The target is D-ribose pyranase.

Target sequence: MKKGGILNPAICSLLAELGHMDELLIVDAGYPLPPDGHVIDLTLTPGIPRFLDVLRAVAEELVIESITVASEITEFSPKLYQEILKIVGDVDVDEIPHHEFKEQSLGVKGIIRTAEFTPYANVRLLSGSAF

Starting binder sequence: SAIYQQLRKIIRKTPNALLRKLLNLQRYIVKEMSKGKEIPESSVNQQKSLTREVRKDPKLAKKFYKYMKEIRKEAKTPQDFKQVNFLEKIARMA

The predicted pose of the binder on its target:
């Protein structure tokens, strides 16, 4: 059995398949899902799993070049935004209006859906180079 | 650098995933050049491959070359010209 880290087989496969400059989306429970998207739905009950727990697990196994968030997060969920920034570290951060975030995120390699109810708990991760 | 910042602005308004991937690679390349790093052949080849894919769609190609012109307009320092010249060289080689 794995000693630790991410146990979910679909997430492990997705992270292993991410190439340089591929994008991964982690979203809250209310985020609109594209009908033909590669969605890994982790929802069990409200708040399980939480967005930050999923992000933390992914960030320990993915080289993150930059992130994008909806600009509305600064007004509506500033504490969550601060925790996102702590987890991802010193990477470039882009803020764009939520409607543009949704439009741009239609072509990502995969989407991890969490049971987070905090508004605008959505991040797009740009995969970097490990070497 | 001015090239990096212009790429960042363009990327923020680029909804197409293929074109955004190409522009993000260009942003990564100029960021690494600003650190004084040599750009590995794998990154050069990735830009060539993505440029060829973008060219298959005339509408995306038109947007890409428009953005390349916008990026060049922002060049002011020797470093800026080194960066934009490098990106344009790879695009021509594709």

All structures and outcomes here are computed rather than measured, so every statement about binding is a prediction drawn from a modeled interface.

## Arg12 to lysine

Lysine in place of the binder's Arg12 is predicted to make it bind more tightly than the starting design. Both side chains lie against the target's Asp94 and Ile96, and the backbone hydrogen bond from position 12 to the target's Gln104 survives. Only arginine's hydrogen bond to the target's Glu95 backbone disappears, so the contacts do not explain the gain. This variant becomes the working design.

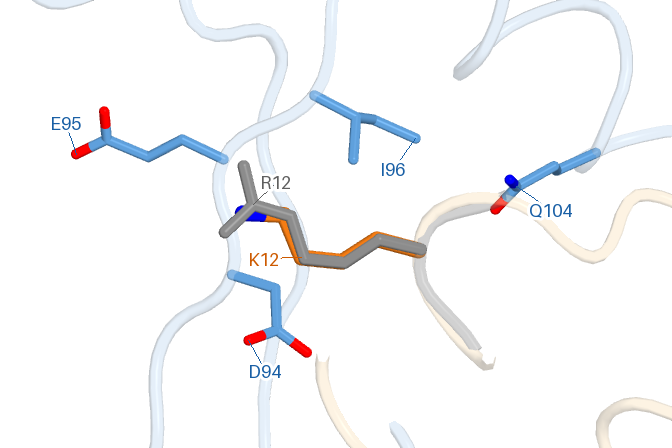
Lysine (orange) in place of Arg12 (gray), with the target's Asp94, Glu95, Ile96 and Gln104 in blue. Dashes in these pictures mark polar contacts in a single prediction; a bond that most other predictions lack is treated as absent in the text.

## Lys48 to leucine

With leucine in place of the binder's Lys48, predicted affinity stays about level with the working design. Neither residue at this position in helix 3 makes lasting contact with the target, and Lys48 stays.

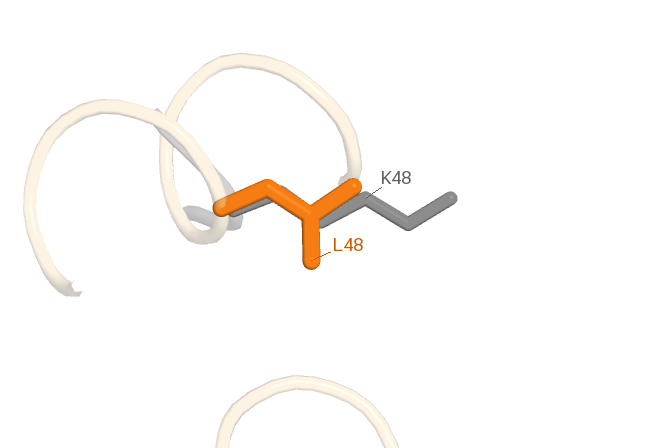
Leucine in place of Lys48, with no target residue near enough to show.

## Lys21 to glutamate

Glutamate in place of the binder's Lys21 severely impairs predicted binding. The lysine, in helix 2, rests against the target's Met21 and forms a salt bridge with its Asp22. The variant cannot be placed on the target with confidence, so its contacts are unknown, but reversing the charge likely turns attraction to Asp22 into repulsion. Lys21 is kept.

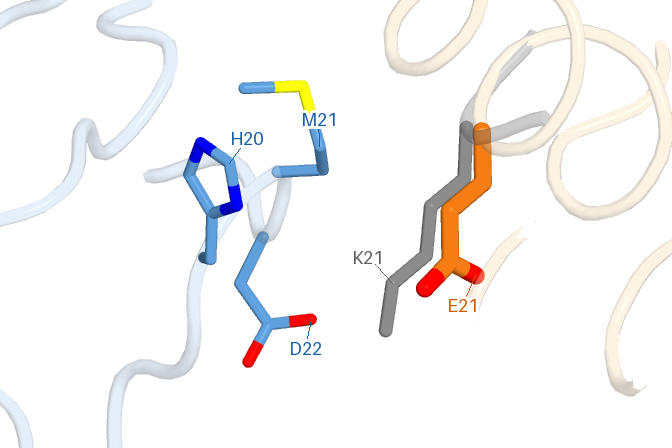
Glutamate in place of Lys21, near the target's His20, Met21 and Asp22.

## Gln46 to isoleucine

Here the mutation is isoleucine in place of the binder's Gln46, and predicted binding is diminished. From helix 3, glutamine hydrogen-bonds to both the backbone and the side chain of the target's His20. Isoleucine has no polar group to offer and loses steady contact, which probably accounts for the drop. Gln46 remains.

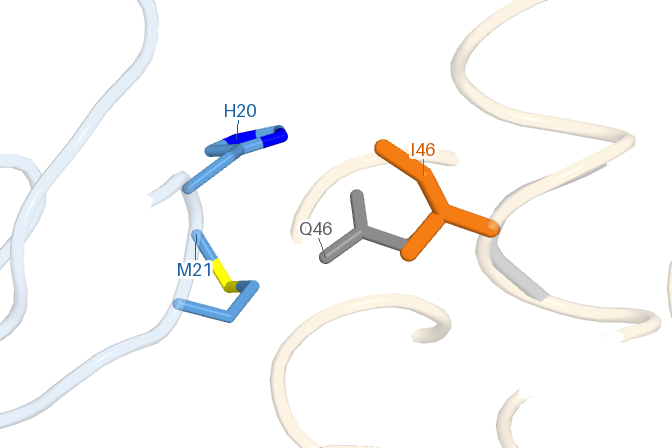
Isoleucine in place of Gln46, near the target's His20 and Met21.

## Arg20 to alanine

The predicted effect of alanine in place of the binder's Arg20 is much weaker binding. This helix 2 arginine forms a salt bridge with the target's Glu23 and a hydrogen bond to its Gln104 backbone. Alanine reaches neither. Those bonds seem to be worth far more than any relief from removing a positive charge near the target's Arg124, and Arg20 stays.

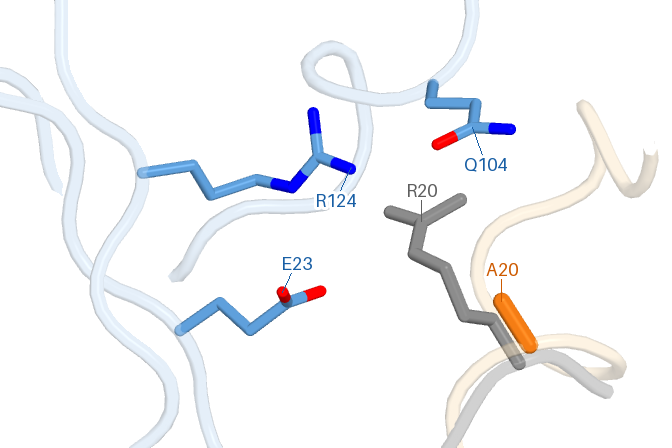
Alanine in place of Arg20, with the target's Glu23, Gln104 and Arg124.

## Leu25 to aspartate

Putting aspartate in place of the binder's Leu25 lowers predicted affinity. Leucine, in helix 2, makes a hydrophobic contact with the target's Met21, whereas the shorter, charged aspartate only grazes Met21 and His20. Elsewhere, the binder's Arg27 gains a hydrogen bond to the target's Ser66, and the binder's Lys31 loses its salt bridge to Asp92. A nonpolar neighbor appears to suit Met21 better, and Leu25 is retained.

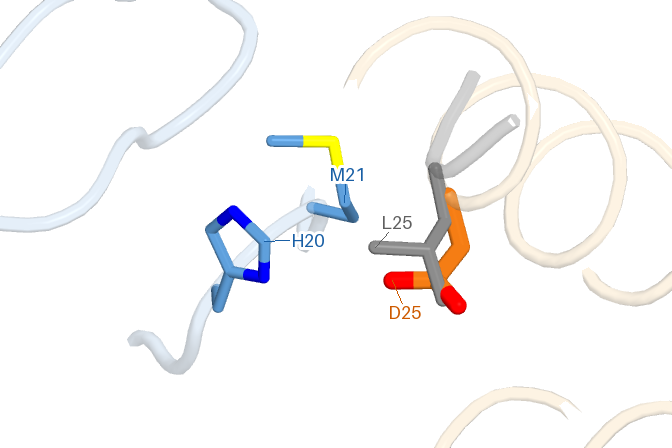
Aspartate in place of Leu25, beside the target's His20 and Met21.

## Tyr28 to glutamine

Glutamine in place of the binder's Tyr28 is predicted to leave it a weaker binder. The tyrosine extends from helix 2 across the target's His20, Met21 and Glu65. Glutamine keeps Met21 and Glu65 but misses His20, suggesting that the broad aromatic ring covers this patch better. Tyr28 stays.

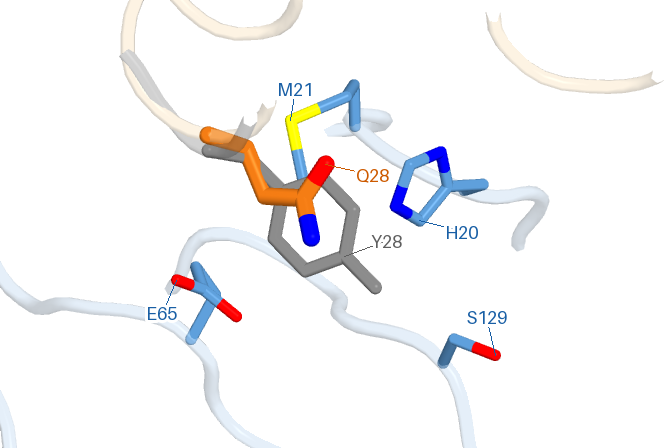
Glutamine in place of Tyr28, with the target's His20, Met21, Glu65 and Ser129.

## Ile11 to glycine

Predicted affinity is roughly maintained with glycine in place of the binder's Ile11. Either residue at this helix 1 position only brushes the target's Gln104, so there is little contact to lose. The binder's Arg27 picks up a salt bridge to the target's Asp92 without evident benefit, and the mutation is not adopted.

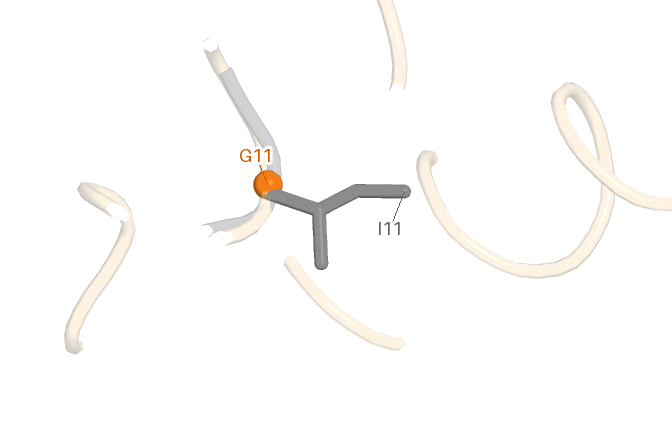
Glycine in place of Ile11, with no target residue close enough to draw.

## Lys13 to tyrosine

Tyrosine in place of the binder's Lys13 has little effect on predicted binding. Lysine, in helix 1, hardly meets the target's Gln104, while tyrosine settles against the target's Pro97 and Glu100. Added contact does not always improve a design, and Lys13 remains.

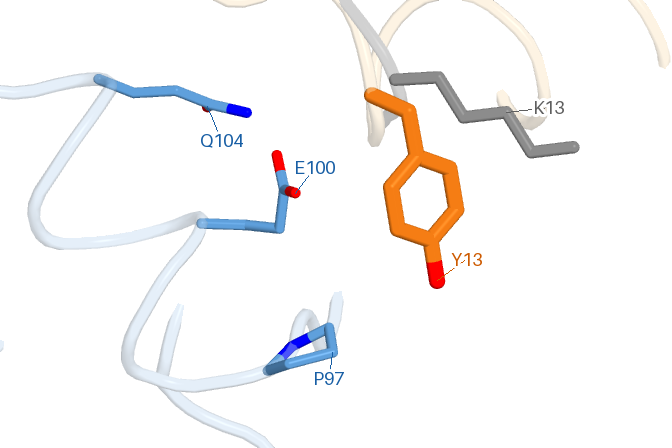
Tyrosine in place of Lys13, near the target's Pro97, Glu100 and Gln104.

## Arg27 to lysine

With lysine in place of the binder's Arg27, predicted binding is enhanced. This helix 2 position gives up its salt bridge to the target's Asp94 and now just skims Ser66. Meanwhile, the binder's Arg8 nestles against the target's Asp92 and Asp94 and gains a salt bridge to Asp92. The binder's Lys31 loses its own bridge to Asp92, and its Tyr28 loses contact with the target's Glu65.

One reading is that Arg27 was competing with Arg8 for the same acidic patch, which Arg8 can now engage more fully. This variant, which also carries Lys12, becomes the working design.

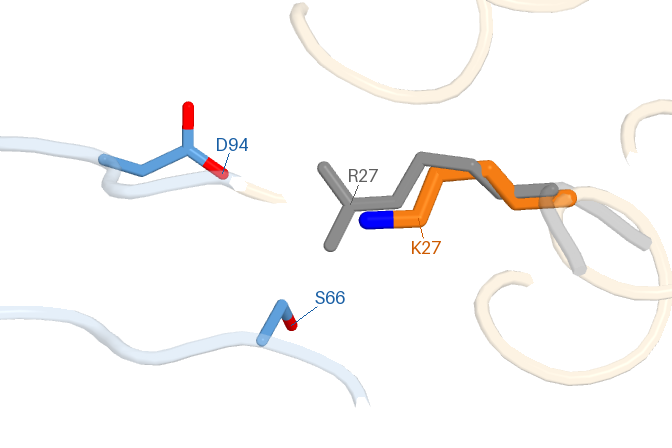
Lysine in place of Arg27, with the target's Ser66 and Asp94.

## Arg8 to valine

Valine in place of the binder's Arg8 is expected to weaken binding. From helix 1, arginine forms salt bridges with the target's Asp92 and Asp94 and a hydrogen bond to its Val93 backbone. Valine, short and uncharged, scarcely reaches Asp94. The binder's Lys31 regains its bridge to Asp92, and its Arg20 and Tyr28 add contacts with the target's Gln104 and Glu65, respectively. These apparently fail to compensate, and Arg8 is kept.

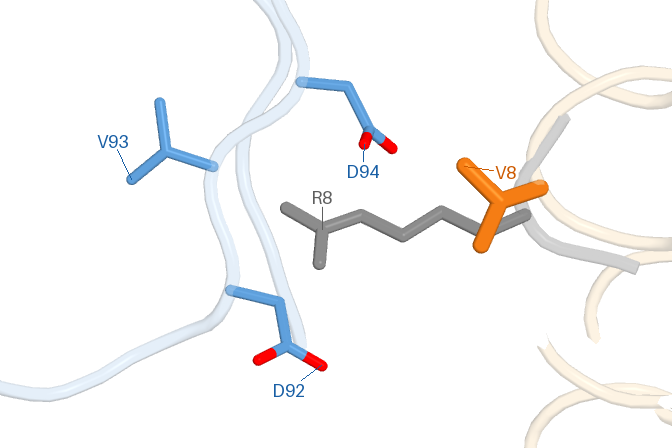
Valine in place of Arg8, with the target's Asp92, Val93 and Asp94.

## Lys48 to leucine, with Lys27 present

Introducing leucine in place of the binder's Lys48, now in the updated working design, leaves predicted affinity about where it was. The position still has no steady contact with the target, and the lysine stays.

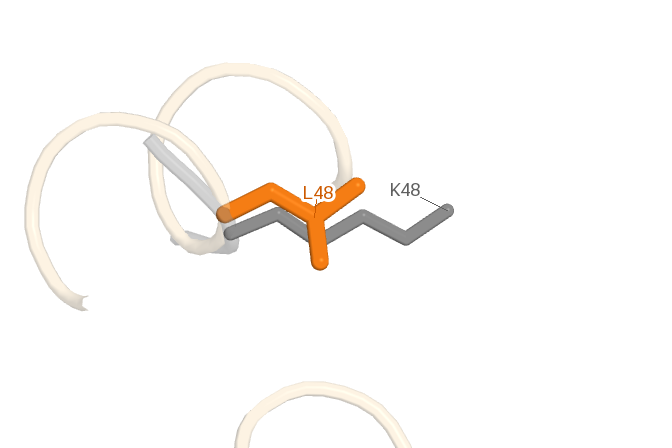
Leucine in place of Lys48, again with no target residue within drawing range.

## Ile71 to valine

Valine in place of the binder's Ile71 is predicted to leave it about equally potent. This small hydrophobic trim falls in helix 4, where neither residue engages the target consistently. The working design is unchanged.

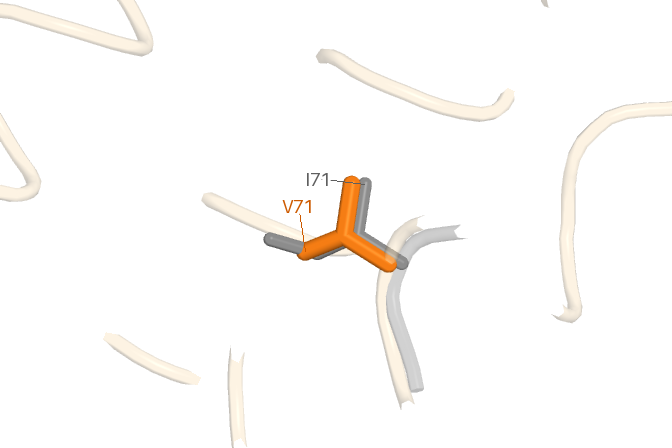
Valine in place of Ile71, with no target residue nearby to show.

## Pro15 to aspartate

Predicted affinity holds about steady with aspartate in place of the binder's Pro15. Proline sits in a loop against the target's Glu103. Aspartate keeps that contact and also touches and hydrogen-bonds to the target's Gln104, but it brings a negative charge close to Glu103. The gain and the repulsion may cancel, and Pro15 remains.

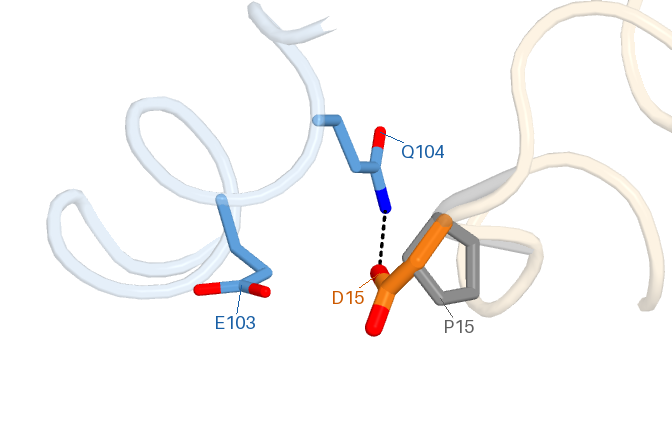
Aspartate in place of Pro15, beside the target's Glu103 and Gln104.

## Tyr28 to glutamine, with Lys27 present

In the current working design, glutamine in place of the binder's Tyr28 impairs predicted binding. Tyrosine now touches the target's His20 and Met21, and glutamine keeps only Met21. His20 is the contact lost in both backgrounds, which supports the idea that the ring's reach matters. Tyr28 is retained.

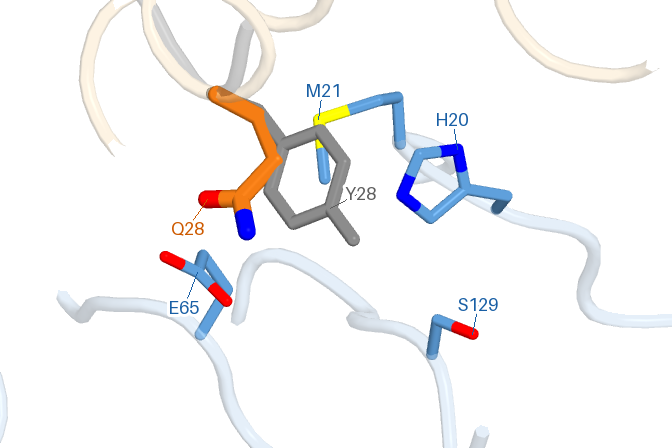
Glutamine in place of Tyr28, shown with the target's His20, Met21, Glu65 and Ser129.

## Asn24 to phenylalanine

With phenylalanine in place of the binder's Asn24, predicted binding is sharply diminished. Asparagine, in helix 2, lies against the target's Leu126, and phenylalanine extends that contact to Met21 and Glu23. The binder's Arg20 shifts, losing its close packing with Glu23 and gaining some with the target's Gln104. The ring may be crowding this important arginine and placing a nonpolar surface against Glu23's charge. Asn24 stays.

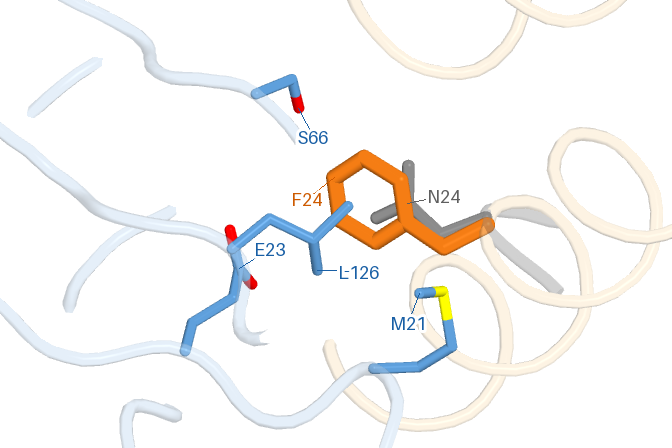
Phenylalanine in place of Asn24, with the target's Met21, Glu23, Ser66 and Leu126.

## Lys12 to tyrosine

With tyrosine in place of the binder's Lys12, binding is predicted to become far weaker. Tyrosine keeps the contact with the target's Ile96 and the backbone hydrogen bond to Gln104, but loses Asp94. The binder's Arg8 also loses its snug fit against the target's Asp92 and Asp94, along with its bridge to Asp92. New contacts from the binder's Arg20 to Gln104 and Tyr28 to Glu65 do not make up for this. A flexible, positive side chain seems to suit this acidic edge better than a rigid ring, and Lys12 is kept.

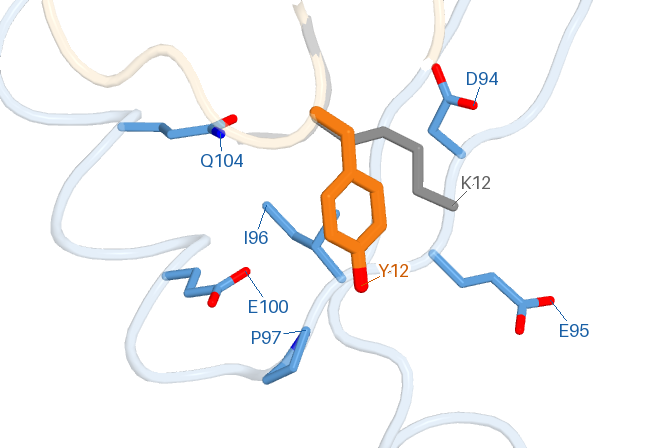
Tyrosine in place of Lys12, with the target's Asp94, Glu95, Ile96, Pro97, Glu100 and Gln104.

## What the target wants

The best design overall has lysine in place of both Arg12 and Arg27. It is predicted to bind better than the starting design, and its interface is modeled with confidence.

Final binder sequence: SAIYQQLRKIIKKTPNALLRKLLNLQKYIVKEMSKGKEIPESSVNQQKSLTREVRKDPKLAKKFYKYMKEIRKEAKTPQDFKQVNFLEKIARMA

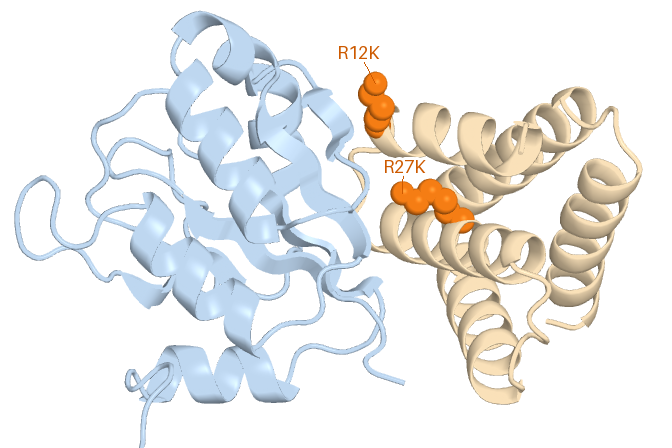
The final complex, with the target in pale blue, the binder in pale orange and the changed side chains as orange spheres.

The predictions favor well-placed positive charges facing the target's acidic residues: the binder's Arg8 at Asp92 and Asp94, Arg20 at Glu23, and Lys21 at Asp22. At binder positions 12 and 27 they prefer lysine to arginine, at 27 perhaps because it leaves the aspartates to Arg8.

Around the target's His20 and Met21, they favor an aromatic ring at binder position 28, a hydrophobic side chain at 25 and a hydrogen-bonding glutamine at 46. The mutations tried at binder positions 11, 13, 15, 48 and 71 make little predicted difference.

The changes to avoid, by these predictions, are acidic residues at binder positions 21 and 25, short nonpolar replacements for Arg8 or Arg20, and bulky rings at 12 or 24. Such rings appear to disturb nearby arginines, so a new contact is best judged together with what it does to its neighbors.